The target was an L,D-transpeptidase catalytic domain-containing protein from Jeotgalibacillus, possibly represented here by just one domain. The site was a helical stretch with neighboring strands and loops, where acidic side chains mingled with hydrophobic ones. The binder was an antibody Fv.

Target sequence: MTLWIDVSVPKRELTLYDASEVIKRYPIAVGKMLTPTPRGNYMIVNKEENPGGPYGDMWMGLSKPHYGIHGTDNPASIGTEASQGCIRMYNEDAVELAYTVPLGTNVYIHN

Starting VH and VL sequences: VH: QVQLVQSGPEVKKPGASVKVSCKASGYTSNDAKISWVRQAPGQGLEWLGWINVFNGKTNYAQKFQGRVTMTTDTSTSTASMELRSLRSDDTAVYYCARDELAILIITRGRRTVKDIPWGQGTLVTVSS VL: DIQMTQSPVSLSASVGDRVTITCRASQSIRKFLNWYQQKPGRAPKLLIYYADLSVTGGPSRFSGRGSETEFSLTISSLQPEDFATYYCQQFYSGRWTFGQGTKLEIK

Backbone model:
Amino acid sequence: MTLWIDVSVPKRELTLYDASEVIKRYPIAVGKMLTPTPRGNYMIVNKEENPGGPYGDMWMGLSKPHYGIHGTDNPASIGTEASQGCIRMYNEDAVELAYTVPLGTNVYIHN
Amino acid sequence: QVQLVQSGPEVKKPGASVKVSCKASGYTSNDAKISWVRQAPGQGLEWLGWINVFNGKTNYAQKFQGRVTMTTDTSTSTASMELRSLRSDDTAVYYCARDELAILIITRGRRTVKDIPWGQGTLVTVSS
Amino acid sequence: DIQMTQSPVSLSASVGDRVTITCRASQSIRKFLNWYQQKPGRAPKLLIYYADLSVTGGPSRFSGRGSETEFSLTISSLQPEDFATYYCQQFYSGRWTFGQGTKLEIK
């Protein structure tokens, strides 16, 4: 099993893979034009259940400091370019992802 | 499957300390914690705290803050809980349980979780 | 701290009955709640994780529901091996709190 995460910024879509197999796709919010979601190869380095506020029910920190994949208190923003650079998910999606992937899971963020 | 094996029963006098060990046969993720839970005779479950087995971070229940110390030894896959200044009402079965966040399995759209393994329990008796 | 209150404290039921046990939190815990089964002389066993997720390979007759402050565990058709004590447990605060338990006895 080789879990990894693909993030398409233009599609506003996060895909969970096992090697070449798609396990599940999730709609996401990404950063605004002036605060873009950083492209690159990262990994999940920490998790926090119930971080609260704008982070909703789950936080997953990236190896790029100050960036993460997290839930939201504003579900209407999902599918848009509304964040300050983090990747937003519906709360149940963020919890599902965090409970599925281990720390160190690769995250590829691209155009 | 992860199995947790605990040290044997203990008999202690009031004022003494006890250390209960919990050895794992393996870990399935790098974010695992060992929680310690006790059960006095005829009573419910009472959480004492947890330790993260990879970074050593602890979180103790307020009732036990100052009396409990939890440690881990990654070379032997063993977590330990020490309870100090024992009283007769500390008589209980002490359990370790392993919890991890990466617990969910998605197969063909079905969502189920891995078990949380528990040790067999260690009876600690505190009597004069 | 977050208090968890179970009801009923005990109940008797017959094989084949539908049984529901409830758990109430003193504050919202979202869905951060587990259910355990414990038989005499044995360690607790996880039945339900995160309010409604079943354990792989576990019996399908156990189901959980709820969110925020009110949760339930349902056994759809009680079997002889189901008499035990059942506990809910919150993990919302990063700390664990158990309910006081519900003892299920078979008539």

Numbering runs sequentially along each chain, with no antibody scheme applied. Every structure and outcome here was computed, and none was measured in a lab.

At the start, CDR-H3 lay along the target's helix, hydrogen bonding backbone to backbone with target Y99, while CDR-H1 reached target K47 and L103. VL supplied aromatic packing and salt bridges to target D57 and E92. Each candidate was built on, and compared with, the best design so far, called the parent sequence.

For VL F32A+Y49M, the predicted outcome was a large loss of affinity. VL F32, in CDR-L1, had packed against target E49, N50 and D57, and the framework residue VL Y49 against target Y99. Neither replacement held a steady contact, and three polar links elsewhere disappeared. Removing two broad rings plausibly left the interface poorly supported, though their shares of the loss could not be separated.

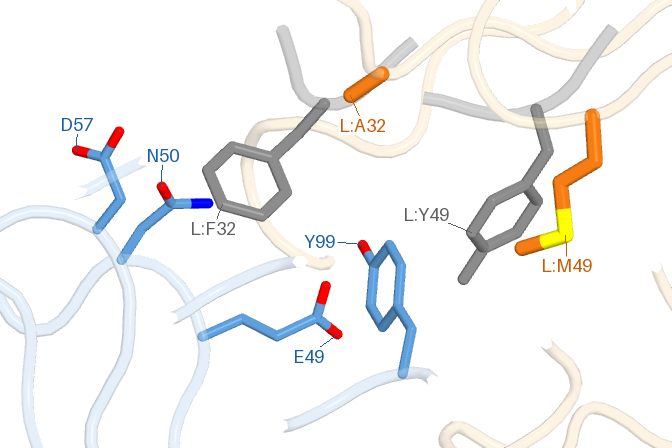
VL F32A+Y49M near target E49, N50, D57 and Y99, with old side chains in gray, new ones in orange and target residues in blue. The close-ups each come from a single predicted structure, whose polar contacts are dashed; the text counts only contacts that most of the models share.

VH L104S+VL Y50M probably left the binder holding on far less tightly, according to the model. VH L104 in CDR-H3 and VL Y50 in CDR-L2 had both packed on target Y99, among other contacts with the helix. The candidate could not be placed with confidence. A small polar serine and a flexible methionine may have covered that surface poorly.

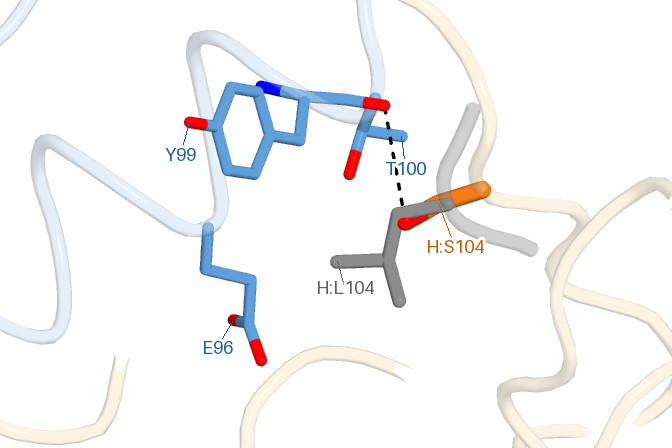
VH L104S beside target E96, Y99 and T100.

With VH I103L, predicted binding went sharply downward. The isoleucine, in CDR-H3, had made a backbone hydrogen bond with target Y99, which the leucine only grazed. CDR-H1 also lost its salt bridge to target K47 and the contacts of VH N30 with target L103. Moving a side-chain branch by one carbon may have been enough to reseat the loop in this setting.

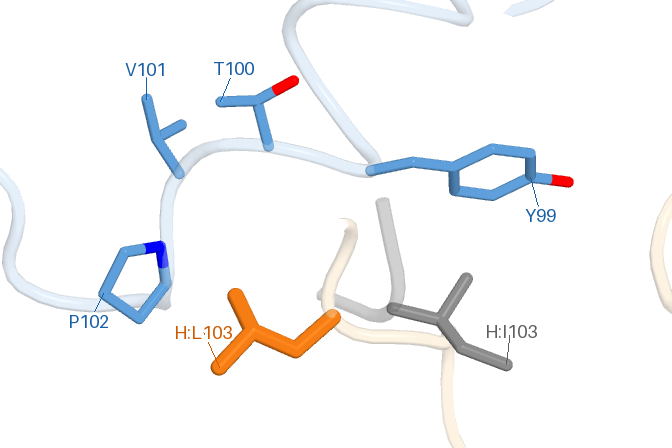
VH I103L with target Y99, T100, V101 and P102.

Given VH N30M+A102E, the binder was expected to bind worse. VH N30 had packed on target L103 and hydrogen bonded to its backbone, whereas methionine hardly reached it. In CDR-H3, glutamate packed against target P102 where alanine had only brushed the surface, and VL Y50 lost its hydrogen bond to target E92. A charge beside a nonpolar proline may have been costly.

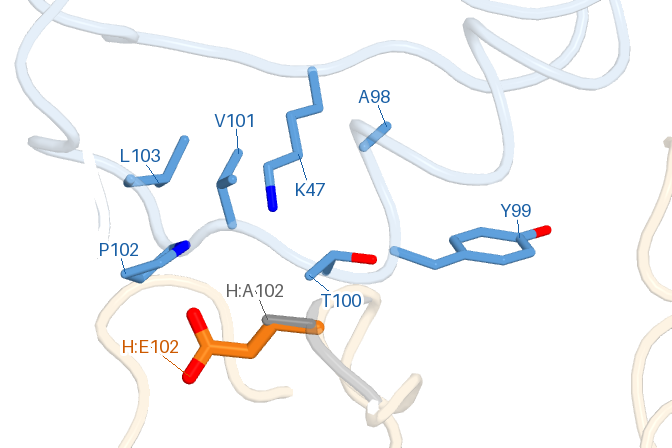
VH A102E among target K47 and A98 through L103.

The forecast for VH N30A+VL Y50W was a large drop in affinity. Alanine gave up the hydrogen bond to target L103. Tryptophan still packed on target V95 and Y99, but merely rested against target E92, to which the tyrosine had hydrogen bonded. VL F32 and F91 both came away from target E49, suggesting that the bulkier ring might have shifted VL.

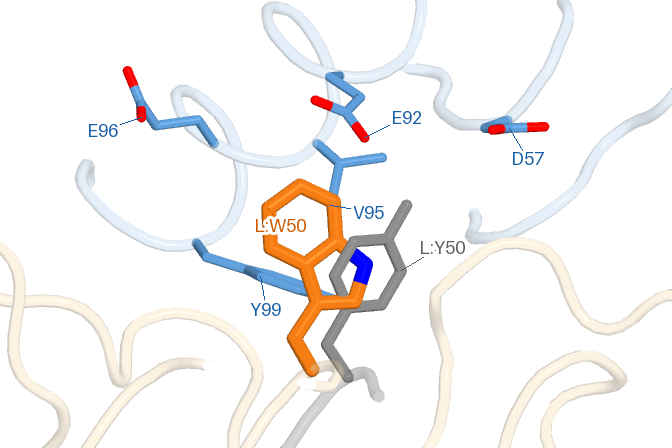
VL Y50W with target D57, E92, V95, E96 and Y99.

VH L101F+A102G was likely to make binding much looser, the model indicated. In CDR-H3, phenylalanine kept the leucine's contacts with target K47, E49 and Y99 and added M58, while glycine made a backbone hydrogen bond with target Y99. The hydrogen bond from VL Y50 to target E92 was lost. These contacts did not explain so steep a fall, although crowding or added loop flexibility could have contributed.

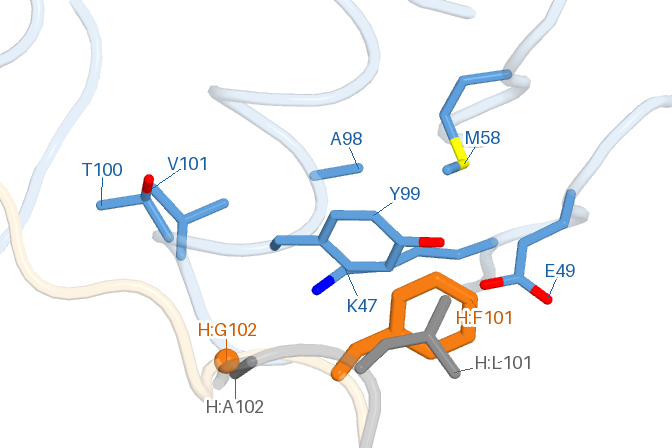
VH L101F+A102G near target K47, E49, M58 and Y99.

For VH T107S+VL F32Y, the computed direction was downward. Neither threonine nor serine at VH 107, in CDR-H3, had a steady target contact. The new VL tyrosine stayed on target E49 and hydrogen bonded to the backbone of D57, but no longer packed on N50 or D57. VL Y50 again lost its bond to target E92. The added hydroxyl may not have repaid the lost packing.

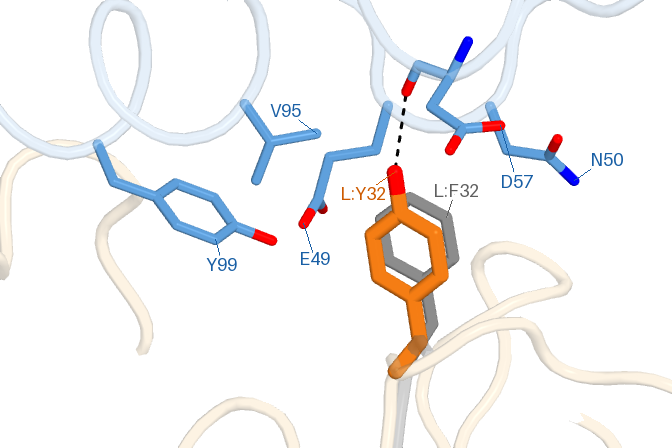
VL F32Y beside target E49, N50 and D57.

With VH N30V in place, the binder was expected to bind about equally well, and the parent sequence was kept. Valine abandoned the asparagine's contacts with target L103, and the salt bridge from VH D31 to target K47 vanished too. Those contacts therefore looked dispensable here, hinting that the earlier pairs involving VH N30 had suffered mainly from their other substitutions.

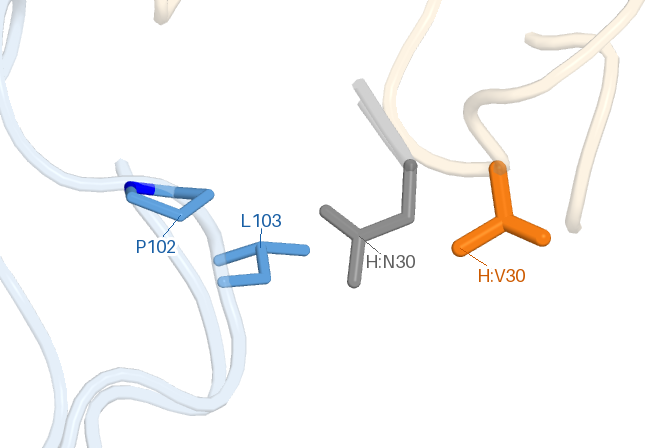
VH N30V near target P102 and L103.

The prediction for VH L101V+VL Y50H was a heavy loss of affinity. Valine retained the leucine's three packing partners, and histidine stayed on target V95 and Y99 without bonding to E92. VL gained contacts elsewhere, while CDR-H1 lost its links to target K47 and much of its hold on target L103. The two smaller side chains may have let the Fv tilt.

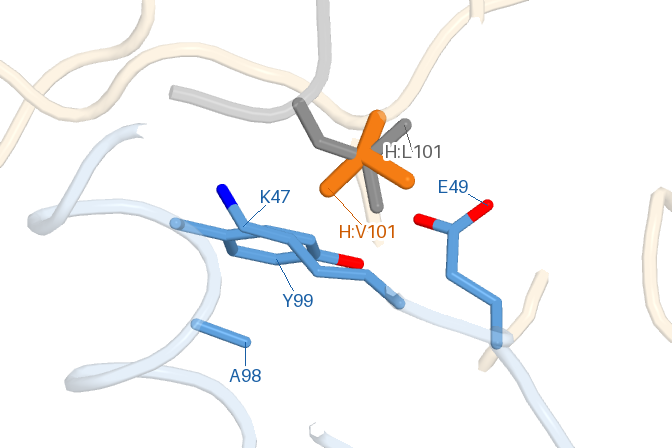
VH L101V with target K47, E49, A98 and Y99.

In the model, VH D31M probably left the binder gripping far less tightly. The CDR-H1 aspartate had paired with target K47 and packed on target L103, but with methionine no reliable binding arrangement emerged. Losing the negative charge was a natural suspect. Yet VH N30V had shed the same salt bridge at little predicted cost, so the aspartate's small size or polarity might also have mattered.

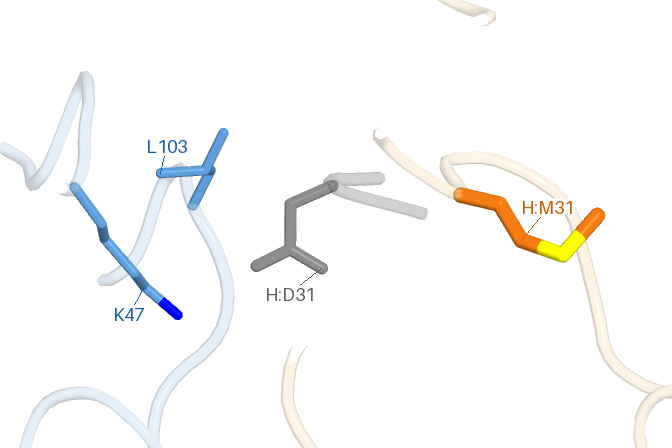
VH D31M laid onto the parent's pose, beside target K47 and L103.

VH L104V+VL Y49F sent predicted binding downward. Valine preserved the backbone bond and packing with target Y99 but fell short of target E96. Phenylalanine packed on target Y99 as the tyrosine had, while neighboring VL Y50 lost its contacts with target Y99 and E92. VH L101 also left target E49. The leucine's reach, the tyrosine's hydroxyl or both may have helped seat the binder.

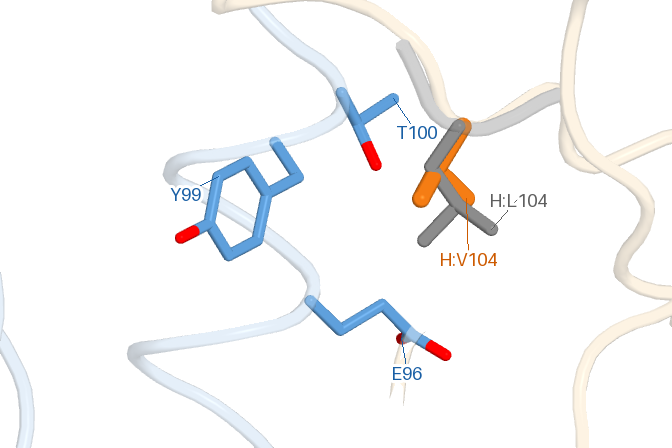
VH L104V against target E96, Y99 and T100.

If VL Y92P was introduced, binding was expected to stay about the same, so this substitution was not carried forward. In CDR-L3, proline kept the tyrosine's packing on target N50 but not its hydrogen bond. That bond apparently contributed little, and a compact ring seemed to suffice.

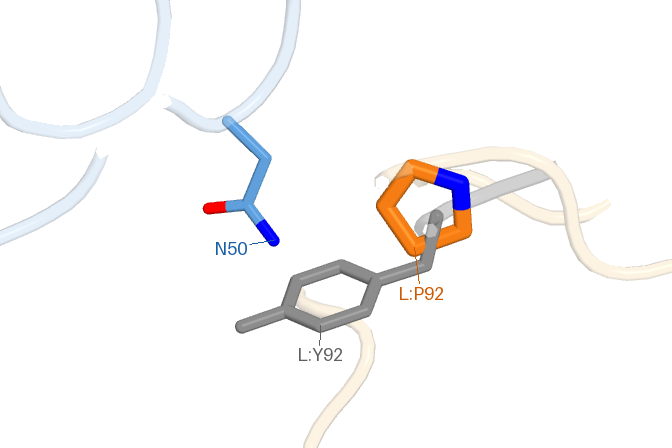
VL Y92P next to target N50.

For VH D99R+I103L, the predicted outcome was a gain of affinity, and this candidate became the parent sequence. The CDR-H3 aspartate had lacked a steady target contact, whereas arginine formed a salt bridge with target E49, as VH K33 now did too. The leucine kept the backbone bond with target Y99 and added packing there. VH F54 took over from VH N30 on target L103, and VL F32 moved from target E49 to V95.

Because VH I103L alone had fared badly, the charge reversal seemed to make the difference, perhaps by replacing repulsion near target E49 with attraction. VH D99R was never tried alone, so whether the leucine helped remained open.

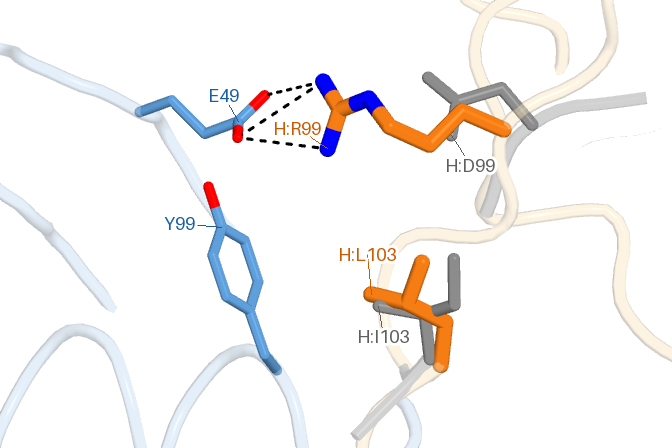
VH D99R+I103L with target E49 and Y99.

VH F54I probably left the binder holding just as tightly, by the model's estimate, and the parent sequence stayed. The CDR-H2 phenylalanine had packed on target L103, which isoleucine scarcely touched. This hydrophobic contact therefore appeared to be a minor one.

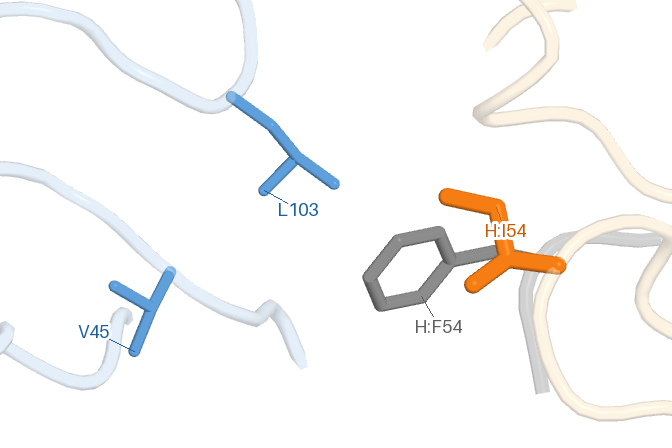
VH F54I near target V45 and L103.

With VH D31I, the computed trend was steeply downward. The aspartate had still been paired with target K47 and packed on target L103, and the isoleucine candidate yielded no trustworthy pose. Two hydrophobic replacements had now behaved alike in different parents, suggesting that this spot suited a short, acidic side chain.

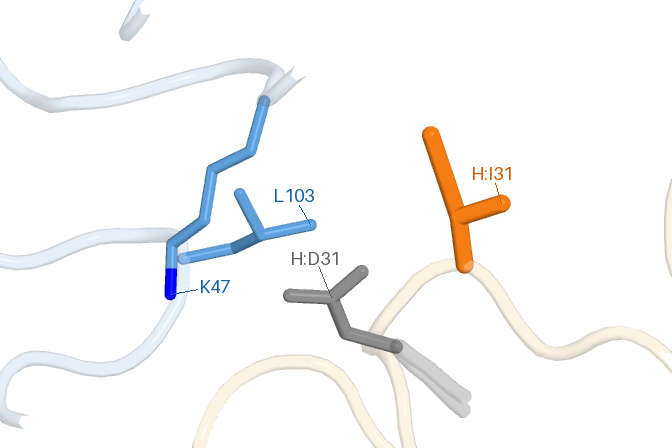
VH D31I beside target K47 and L103.

Once VH I106L was made, the binder was expected to bind better, and the substitution was kept. In CDR-H3, leucine retained the isoleucine's packing on target I23 and E96 and extended it to T100. Nearby VH R108 gained contact with target E21. Branching farther from the backbone may have fitted the space between the target's helix and strand more closely.

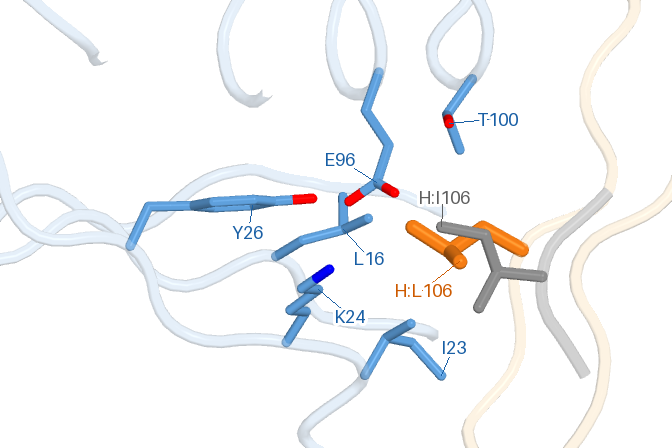
VH I106L among target L16, I23, K24, Y26, E96 and T100.

The best design overall carried VH D99R+I103L+I106L, with VL unchanged. It was predicted to bind far better than the starting design, through a confidently modelled interface.

Final VH and VL sequences: VH: QVQLVQSGPEVKKPGASVKVSCKASGYTSNDAKISWVRQAPGQGLEWLGWINVFNGKTNYAQKFQGRVTMTTDTSTSTASMELRSLRSDDTAVYYCARRELALLILTRGRRTVKDIPWGQGTLVTVSS VL: DIQMTQSPVSLSASVGDRVTITCRASQSIRKFLNWYQQKPGRAPKLLIYYADLSVTGGPSRFSGRGSETEFSLTISSLQPEDFATYYCQQFYSGRWTFGQGTKLEIK

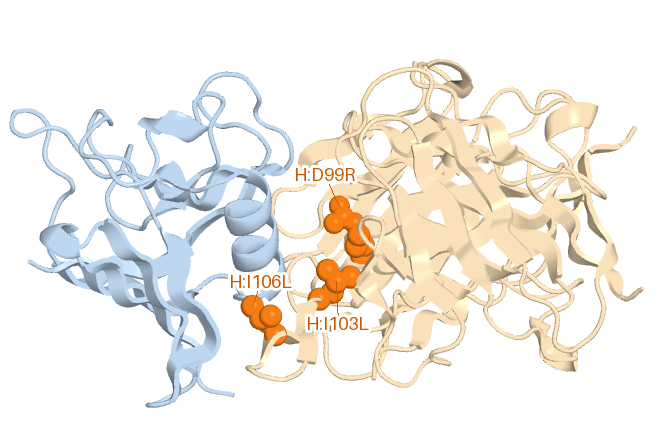
The final complex, with the target in pale blue, the binder in pale orange and the side chains that differ from the start as orange spheres.

Taken together, the predictions favored a hydrophobic CDR-H3 laid along the target's helix. VH L103 and L104 held target Y99 through backbone hydrogen bonds and packing, VH L101 rested on target K47, and VH L106 bridged helix and strand. Shape seemed to matter as much as hydrophobicity, since leucine at VH 103 was favored only alongside VH R99. Aromatic VL F32, Y49 and Y50 completed the packing. Every candidate that altered one of those rings, VH L101 or VH L104 fared worse, although always with a second substitution present.

Around that core, the predictions favored complementary charges: VH R99 and K33 for target E49, VH D31 for target K47, VH R111 for target E96, and VL R30 and K31 for target D57 and E92, though the last three pairings went untested. VH 30, VH 54 and VL 92 each tolerated a substitution. The things to avoid were a hydrophobic residue at VH 31, an acid at VH 99 when VH 103 was leucine, and trading well-fitted leucines and rings for a few extra contacts.